# Reshaping a nanobody against an Exiguobacterium PilZ domain protein

The nanobody covers a surface where a loop lies beside several strands, on a PilZ domain-containing protein from Exiguobacterium. The loop offers hydrophobic side chains and exposed backbone, and the strands add arginines and aromatic rings.

Target: MRYRRQETFRYILPNPRFIPYRLIWEDKELHDGEAQLLNISAHGLKMRCDYLFPLSEGLKVQVKLDLVPLIQPLDLTGHVRHRGQMGSLYDYGIRLESDSDETQQLVTMIKAYARENQ

Starting nanobody: QVQLQESGGGLVQPGGSLRLSCAASGLTFIIEDMSWYRQAPGKERELVATTFRTNDKPQYADSVKGRFTISRDNAKNTVSLQMNSLKPEDTAVYYCNLITTRDGEYTHYWGQGTQVTVSS

Co-folded model of the target and the binder:
């Protein structure tokens, strides 16, 4: 069996890290804010914020990841796959639409950040 | 089988009002979001208004804020759109949309549409 399981590395942040996000529908910004990044992988992330995202078809979530000072910030776009309520806050599972180059840059950033924040 | 039936469309003069209604049948899952979209001839479909299962406030497109009011009745699985101060640019087919959670994924259901025409 060569490849049969979930091999996506998912990094769970040990300390709160807040990232900016924008909600976009058909090229129009609906809202922007900051969310607590809870975990991240090559293909997705989970974040927590105080704004209720609609589940509208075609809604995009753009985040800016600037986790490691010596690595270029990444602007990534994705879609909501899960919306849950945590008291007065909301958790969002986001699936990223990154191409292979963005995915490699993201993995590099995650690994560097994890090394610095053991 | 989930089906959505819109009603309440029609022809109205500018400045007039209409109330759209959408009733869901065959639904066995909790509805998360109920929305109205519209599509004018030759244009892409656009989101008009959304209401949520939670107690958060509805959200509206800028072009309809202050003129349209969305409401939902969870007991009847019904969503309505009160449209006041109608303008010719509100002319479109209006579609209701429901989102449910099934097996951990969101599923969209669409109505067939109801025509709204605002013409002098």
């Amino acid at each position: 069996m060569r490849y049969r399981r979930q091999e996506t590395f998912r990094y769970i942040l040990p300390n709160p890290r807040f990232i900016p996000y924008r909600l976009i529908w058909e090229d129009k910004e609906l809202h922007d804010g900051e969310a607590q990044l809870l975990n991240i992988s090559a293909h997705g992330l989970k974040m927590r914020c105080d704004y209720l995202f609609p589940l509208s078809e075609g809604l995009k979530v753009q985040v800016k990841l600037d986790l490691v000072p010596l690595i270029q910030p990444l602007d990534l776009t994705g879609h909501v796959r899960h919306r849950g309520q945590m008291g007065s806050l909301y958790d969002y599972g986001i699936r990223l639409e990154s191409d292979s180059d963005e995915t490699q840059q993201l993995v590099t950033m995650i690994k560097a950040y994890a090394r610095e924040n053991q | 089988q989930v089906q959505l039936q819109e009603s309440g469309g029609g022809l109205v003069q500018p400045g007039g009002s209409l109330r759209l209604s959408c009733a869901a049948s065959g639904l066995t899952f909790i509805i998360e979001d109920m929305s109205w979209y519209r599509q004018a001839p030759g244009k892409e479909r656009e989101l008009v208004a959304t209401t949520f299962r939670t107690n958060d406030k509805p959200q509206y497109a800028d072009s309809v804020k202050g003129r349209f009011t969305i409401s939902r009745d969870n007991a009847k699985n019904t969503v309505s759109l009160q449209m006041n101060s109608l303008k010719p640019e509100d002319t479109a087919v209006y579609y209701c949309n429901l989102i449910t959670t099934r097996d951990g994924e969101y599923t969209h259901y669409w109505g067939q549409g109801t025509q709204v025409t605002v013409s002098s």

The loop runs from target Tyr51 to Glu57, flanked by Trp25 on one side and Arg81, Arg83 and Tyr90 on the other. Numbering is sequential along each chain, not by an antibody scheme, and all swaps are in the binder. Every structure and effect on binding here is computed rather than measured.

## 1. Thr50Gln

Thr50, in CDR2, only grazes target Pro54. Glutamine here is predicted to weaken binding sharply. No reliable complex emerges, perhaps because the longer side chain lacks room against the loop.

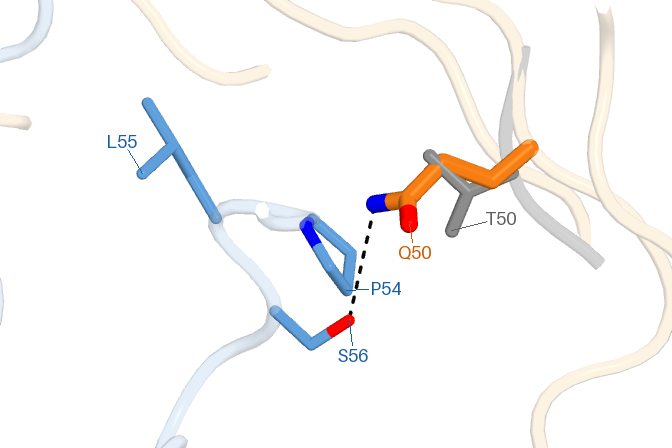
Thr50Gln beside target Pro54, Leu55 and Ser56, with the old side chain gray, the new one orange and target residues blue. The close-ups each come from a single predicted structure, whose polar contacts are dashed; the discussion ignores those that don't recur across predictions.

## 2. Asp33Gly/Thr50Tyr/Phe52Thr

Asp33, in CDR1, lies against target Leu55, hydrogen-bonds to its backbone and forms a salt bridge with target Arg83. Phe52 covers target Leu52 and Pro54, next to Thr50. The combination is predicted to diminish binding greatly, and the binder's placement becomes uncertain. Losing a carboxylate, losing a ring and crowding position 50 could each contribute.

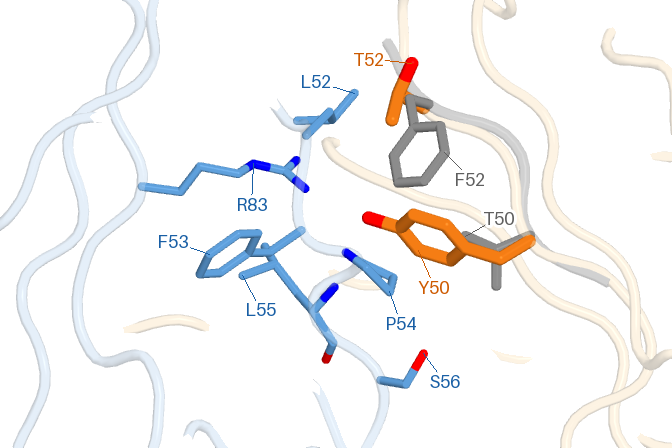
Phe52Thr and Thr50Tyr laid onto the earlier pose, near target Leu52, Pro54 and Leu55.

## 3. Thr50Leu/Phe52Trp/Ile99Phe

Thr50 and Phe52 face target Pro54, while Ile99 in CDR3 touches target Leu55. Together these swaps are predicted to weaken binding severely. No convincing pose is found. All three add bulk around the same loop, so crowding is plausible.

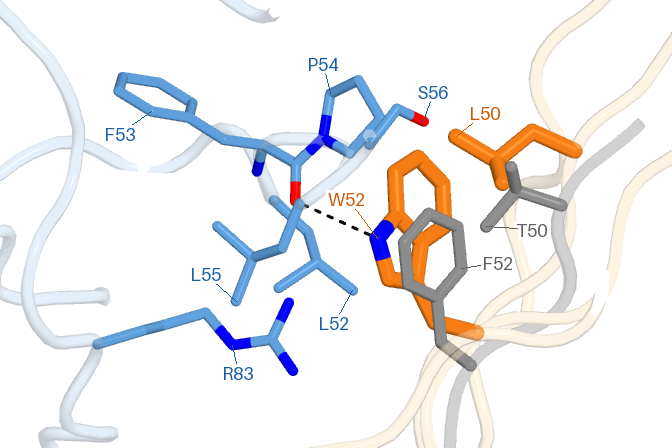
Phe52Trp and Thr50Leu near target Leu52, Pro54 and Leu55.

## 4. Ile99Ala

This time the isoleucine against target Leu55 is cut back to alanine. The swap is predicted to boost binding and is carried forward. Ala99 still touches the leucine, and binder Glu32 now does too. A smaller side chain probably lets Leu55 settle further into the binder.

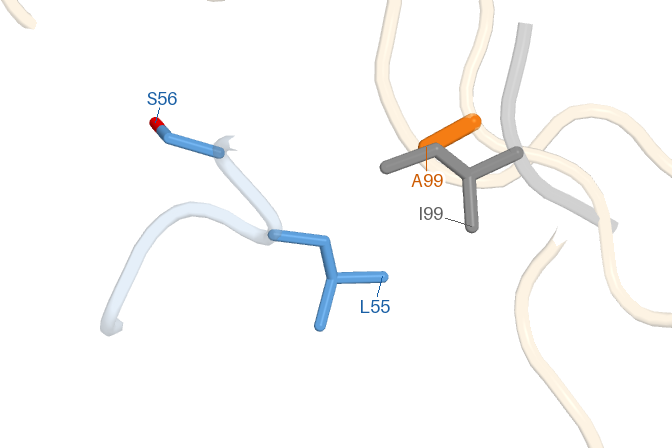
Ile99Ala beside target Leu55 and Ser56.

## 5. Thr54Ile

Thr54, in CDR2, just brushes target Gln85. Isoleucine is predicted to strengthen binding, so it joins Ala99 in the best design so far.

Ile54 nestles against target Leu52, Arg83 and Tyr90, whose hydrocarbon surfaces likely suit it better than threonine's hydroxyl. Binder Asn55 takes over from binder Asp56 in touching Leu52 and hydrogen-bonding to Tyr90, while binder Thr50 eases away from target Pro54.

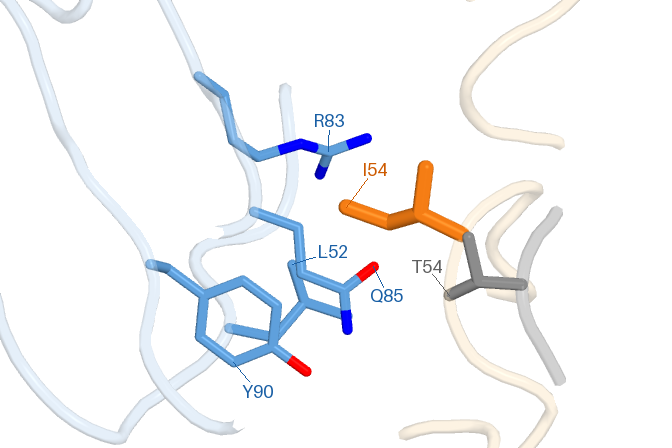
Thr54Ile among target Leu52, Arg83, Gln85 and Tyr90.

## 6. Asn55Phe/Tyr106Trp/His108Lys

Asn55 holds its new place by target Leu52 and Tyr90. In CDR3, Tyr106 touches target Leu55 and Arg81 and hydrogen-bonds to the Arg83 backbone. His108 lies along target Ser56 and Glu57 and hydrogen-bonds to the Leu55 backbone. This set is predicted to diminish binding drastically. Without a dependable model, no single swap can be blamed, though each alters a hydrogen-bonding side chain.

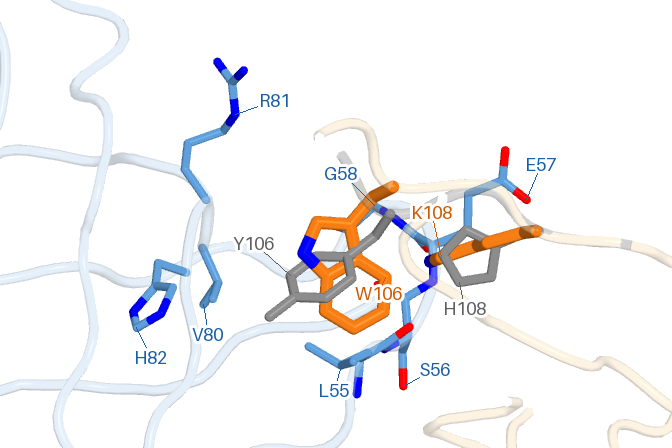
Tyr106Trp and His108Lys laid onto the earlier pose, near target Leu55, Glu57 and Arg81.

## 7. Glu32Trp/Phe52Ile/Ala99Leu

Glu32 pairs with target Arg83 and, like Ala99, touches target Leu55. Phe52 covers target Leu52 and Pro54. The three swaps are predicted to weaken binding greatly, leaving the pose unresolved. They remove a salt bridge and a flat ring while adding bulk near Leu55, and any of these could matter.

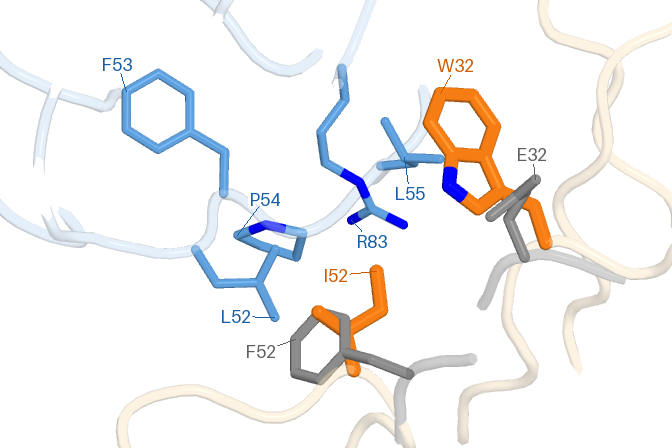
Phe52Ile and Glu32Trp laid onto the earlier pose, near target Leu52, Pro54, Leu55 and Arg83.

## 8. Glu32Tyr

Here only the glutamate beside target Leu55 and Arg83 changes. Tyrosine is predicted to diminish binding steeply, and no trustworthy complex forms. As with tryptophan, a bulky neutral ring seems a poor substitute for a carboxylate facing arginine.

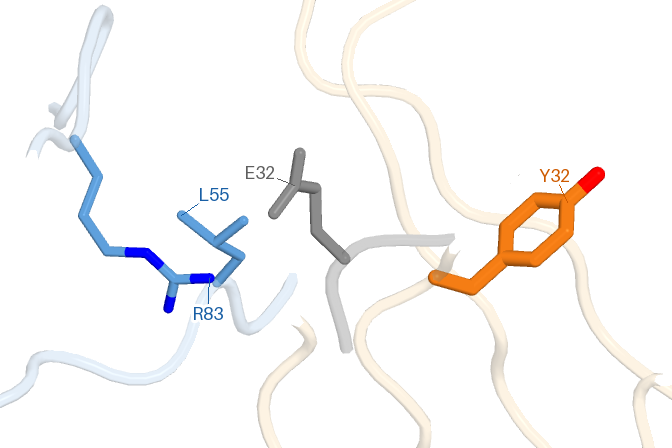
Glu32Tyr laid onto the earlier pose, beside target Leu55 and Arg83.

## 9. Thr50Tyr

Thr50, still barely reaching target Pro54, now becomes tyrosine on its own. The swap is predicted to weaken binding substantially.

Tyr50 reaches target Trp25 and Pro54 and hydrogen-bonds to the Leu55 backbone, and binder Tyr106 picks up target Glu57. However, binder Tyr37 loses Trp25 and binder Ile54 loses target Arg83. The ring apparently makes its contacts by displacing others, consistent with limited room here.

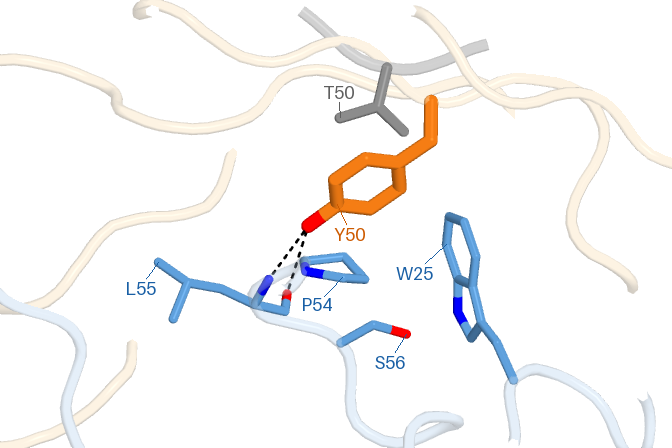
Thr50Tyr among target Trp25, Pro54, Leu55 and Ser56.

## 10. Gln59Phe

Gln59, in CDR2, hydrogen-bonds to the backbone of target Leu52. Phenylalanine is predicted to diminish binding. It meets target Leu30 and Pro54, binder Leu47 and Thr50 close on Pro54, and binder Tyr37 hydrogen-bonds to target Ser56. These gains seemingly fail to repay the lost backbone bond.

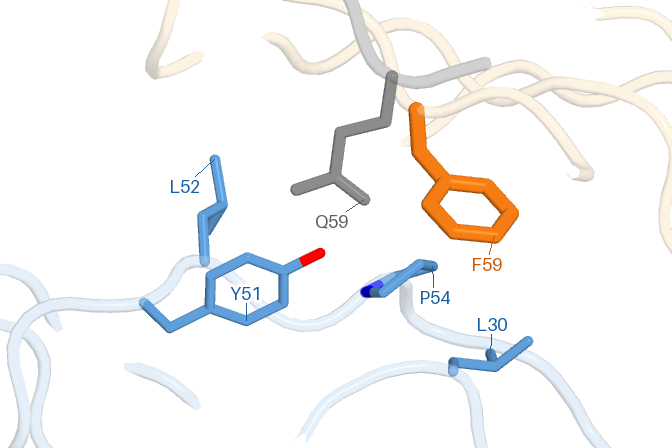
Gln59Phe near target Leu30, Tyr51, Leu52 and Pro54.

## 11. Gln59Leu

The same glutamine, bonded to the target Leu52 backbone, gives way to leucine. This too is predicted to weaken binding. Leu59 touches target Pro54, and binder Tyr37 again bonds to target Ser56. With two different hydrophobic shapes falling short, the missing amide is the likely cause.

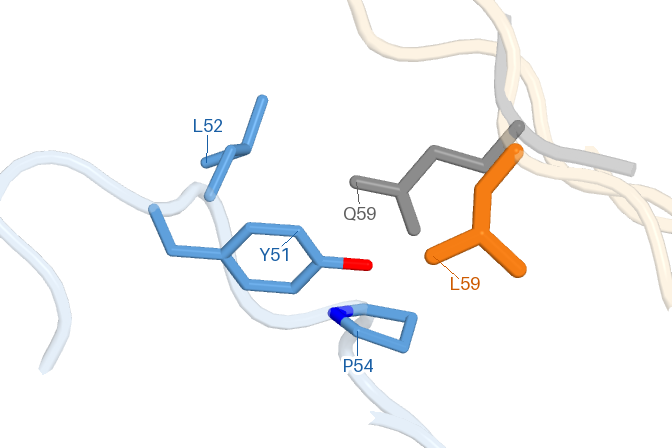
Gln59Leu near target Tyr51, Leu52 and Pro54.

## 12. His108Tyr

His108 rests on target Ser56 and Glu57 and hydrogen-bonds to the Leu55 backbone. Tyrosine is predicted to boost binding and is kept alongside Ala99 and Ile54.

The backbone bond goes, but the larger ring spans target Leu55, Ser56 and Glu57. Binder Tyr37 gains a hydrogen bond to Ser56, and binder Leu47 shifts from target Trp25 to Pro54. Broader coverage of the loop probably outweighs the lost bond.

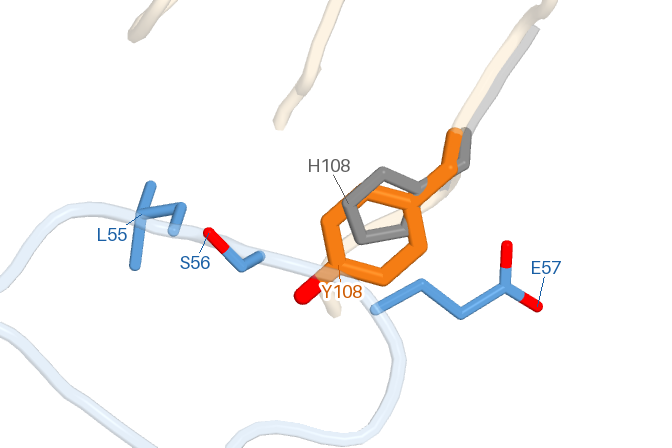
His108Tyr along target Leu55, Ser56 and Glu57.

## 13. Asn55Ser

Binder Asn55 touches target Leu52 and hydrogen-bonds to target Tyr90. Serine is predicted to leave binding essentially unchanged and is not adopted here. It only skims both residues, suggesting that the asparagine's contacts contribute little overall.

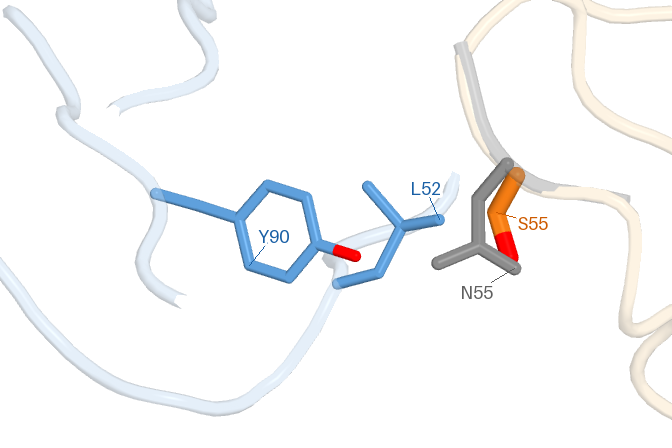
Asn55Ser beside target Leu52 and Tyr90.

## 14. Asp33Asn/Thr50Arg/Tyr106His

Asp33 links the target's Leu55 backbone and Arg83, and Thr50 grazes target Pro54. Tyr106 now touches target Leu55 and His82 while bonding to the Arg83 backbone. The trio is predicted to diminish binding heavily, with no credible docked arrangement. Removing an acid and adding a long cation may suit this arginine-bearing surface poorly, and histidine lacks tyrosine's reach, but the effects cannot be separated.

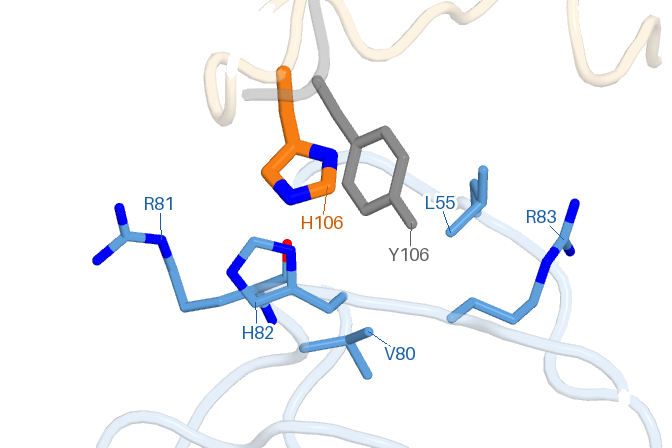
Tyr106His laid onto the earlier pose, near target Leu55, Arg81, His82 and Arg83.

## 15. Glu105Asp

Glu105, in CDR3, forms a salt bridge with target Arg81. Aspartate is predicted to make little difference to binding, so the best design so far stands. The bridge survives, presumably because the flexible arginine can meet either acid.

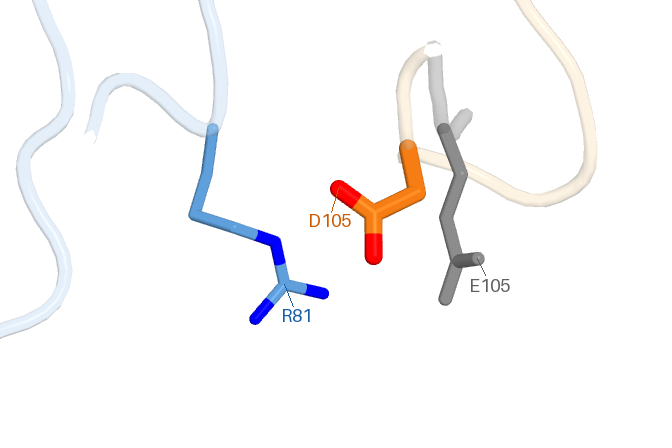
Glu105Asp beside target Arg81.

## 16. Asp33Val

Asp33, which engages both the target's Leu55 backbone and Arg83, is now changed alone. Valine is predicted to weaken binding dramatically. The model finds no secure placement, probably because valine can supply neither the hydrogen bond nor the salt bridge, a loss that also fits the glycine and asparagine designs, both of which drop the charge.

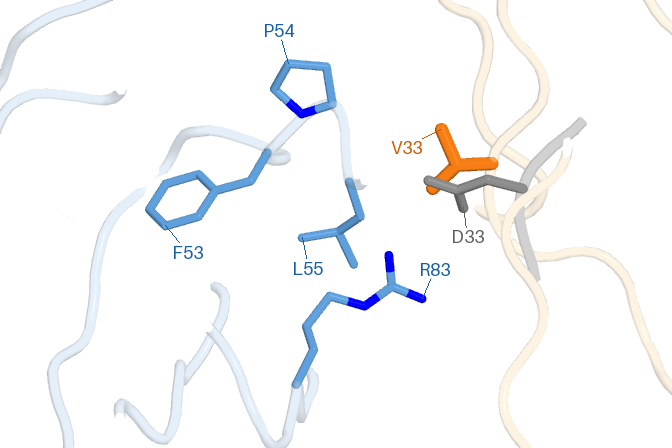
Asp33Val near target Pro54, Leu55 and Arg83.

## 17. Asn55Ser/Glu105Asp/Thr107Val

Asn55 contacts target Leu52 and Tyr90, Glu105 pairs with target Arg81, and Thr107 in CDR3 has no consistent partner on the target. Together the swaps are predicted to strengthen binding, and all are kept.

Ser55 and Asp105 behave as they did singly, and Val107 also makes no lasting contact, so the contacts do not explain the gain. Valine might steady CDR3, but it is never tested alone, and the benefit may require the combination.

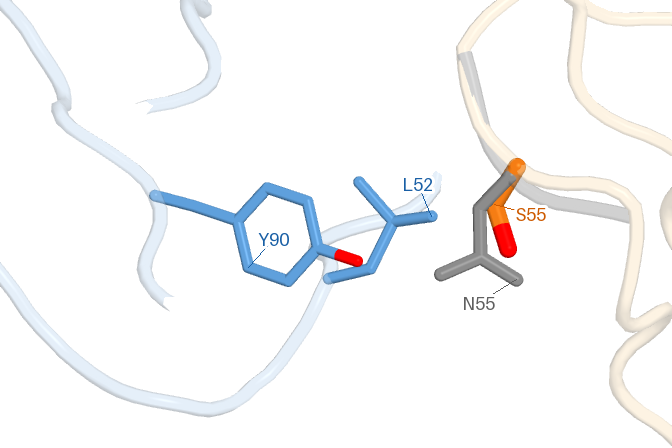
Asn55Ser beside target Leu52 and Tyr90.

## What this target wants from a binder

The best design overall carries Thr54Ile/Asn55Ser/Ile99Ala/Glu105Asp/Thr107Val/His108Tyr. Its interface is modelled with confidence, and it is predicted to bind far more strongly than the starting nanobody.

Final nanobody: QVQLQESGGGLVQPGGSLRLSCAASGLTFIIEDMSWYRQAPGKERELVATTFRISDKPQYADSVKGRFTISRDNAKNTVSLQMNSLKPEDTAVYYCNLATTRDGDYVYYWGQGTQVTVSS

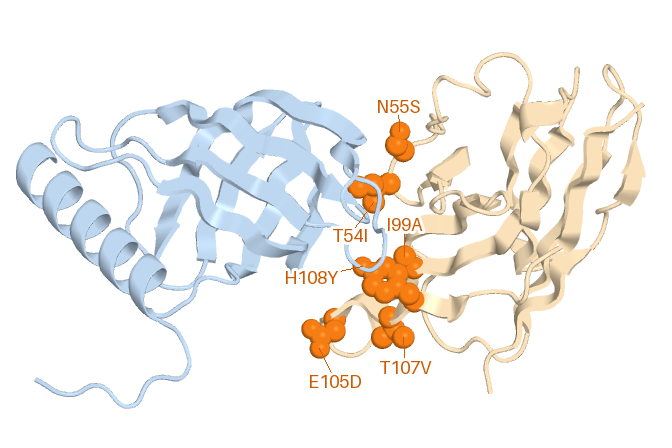
The final complex, with the target pale blue, the binder pale orange and side chains that differ from the start as orange spheres.

The predictions favor a close fit around target Leu55, with a small alanine at binder position 99 and tyrosine at 108. They favor acids at binder 32 and 33 facing target Arg83, and either acid serves at 105 opposite target Arg81. Binder 54 benefits from a hydrophobic side chain against target Leu52 and Tyr90, while 59 does best with glutamine reaching the Leu52 backbone.

Binder Phe52 and Tyr106 sit centrally and look worth retaining, although they are changed only in combinations. Framework residues complete the modelled interface, with Tyr37 and Arg45 on target Trp25, Leu47 on target Pro54 and Trp110 bonded to target Glu57.

The predictions argue against enlarging Thr50, replacing the CDR1 acids with neutral side chains, or trading the Gln59 hydrogen bond for hydrophobic contact. Added bulk appears useful at positions 54 and 108, where there seems to be room for it.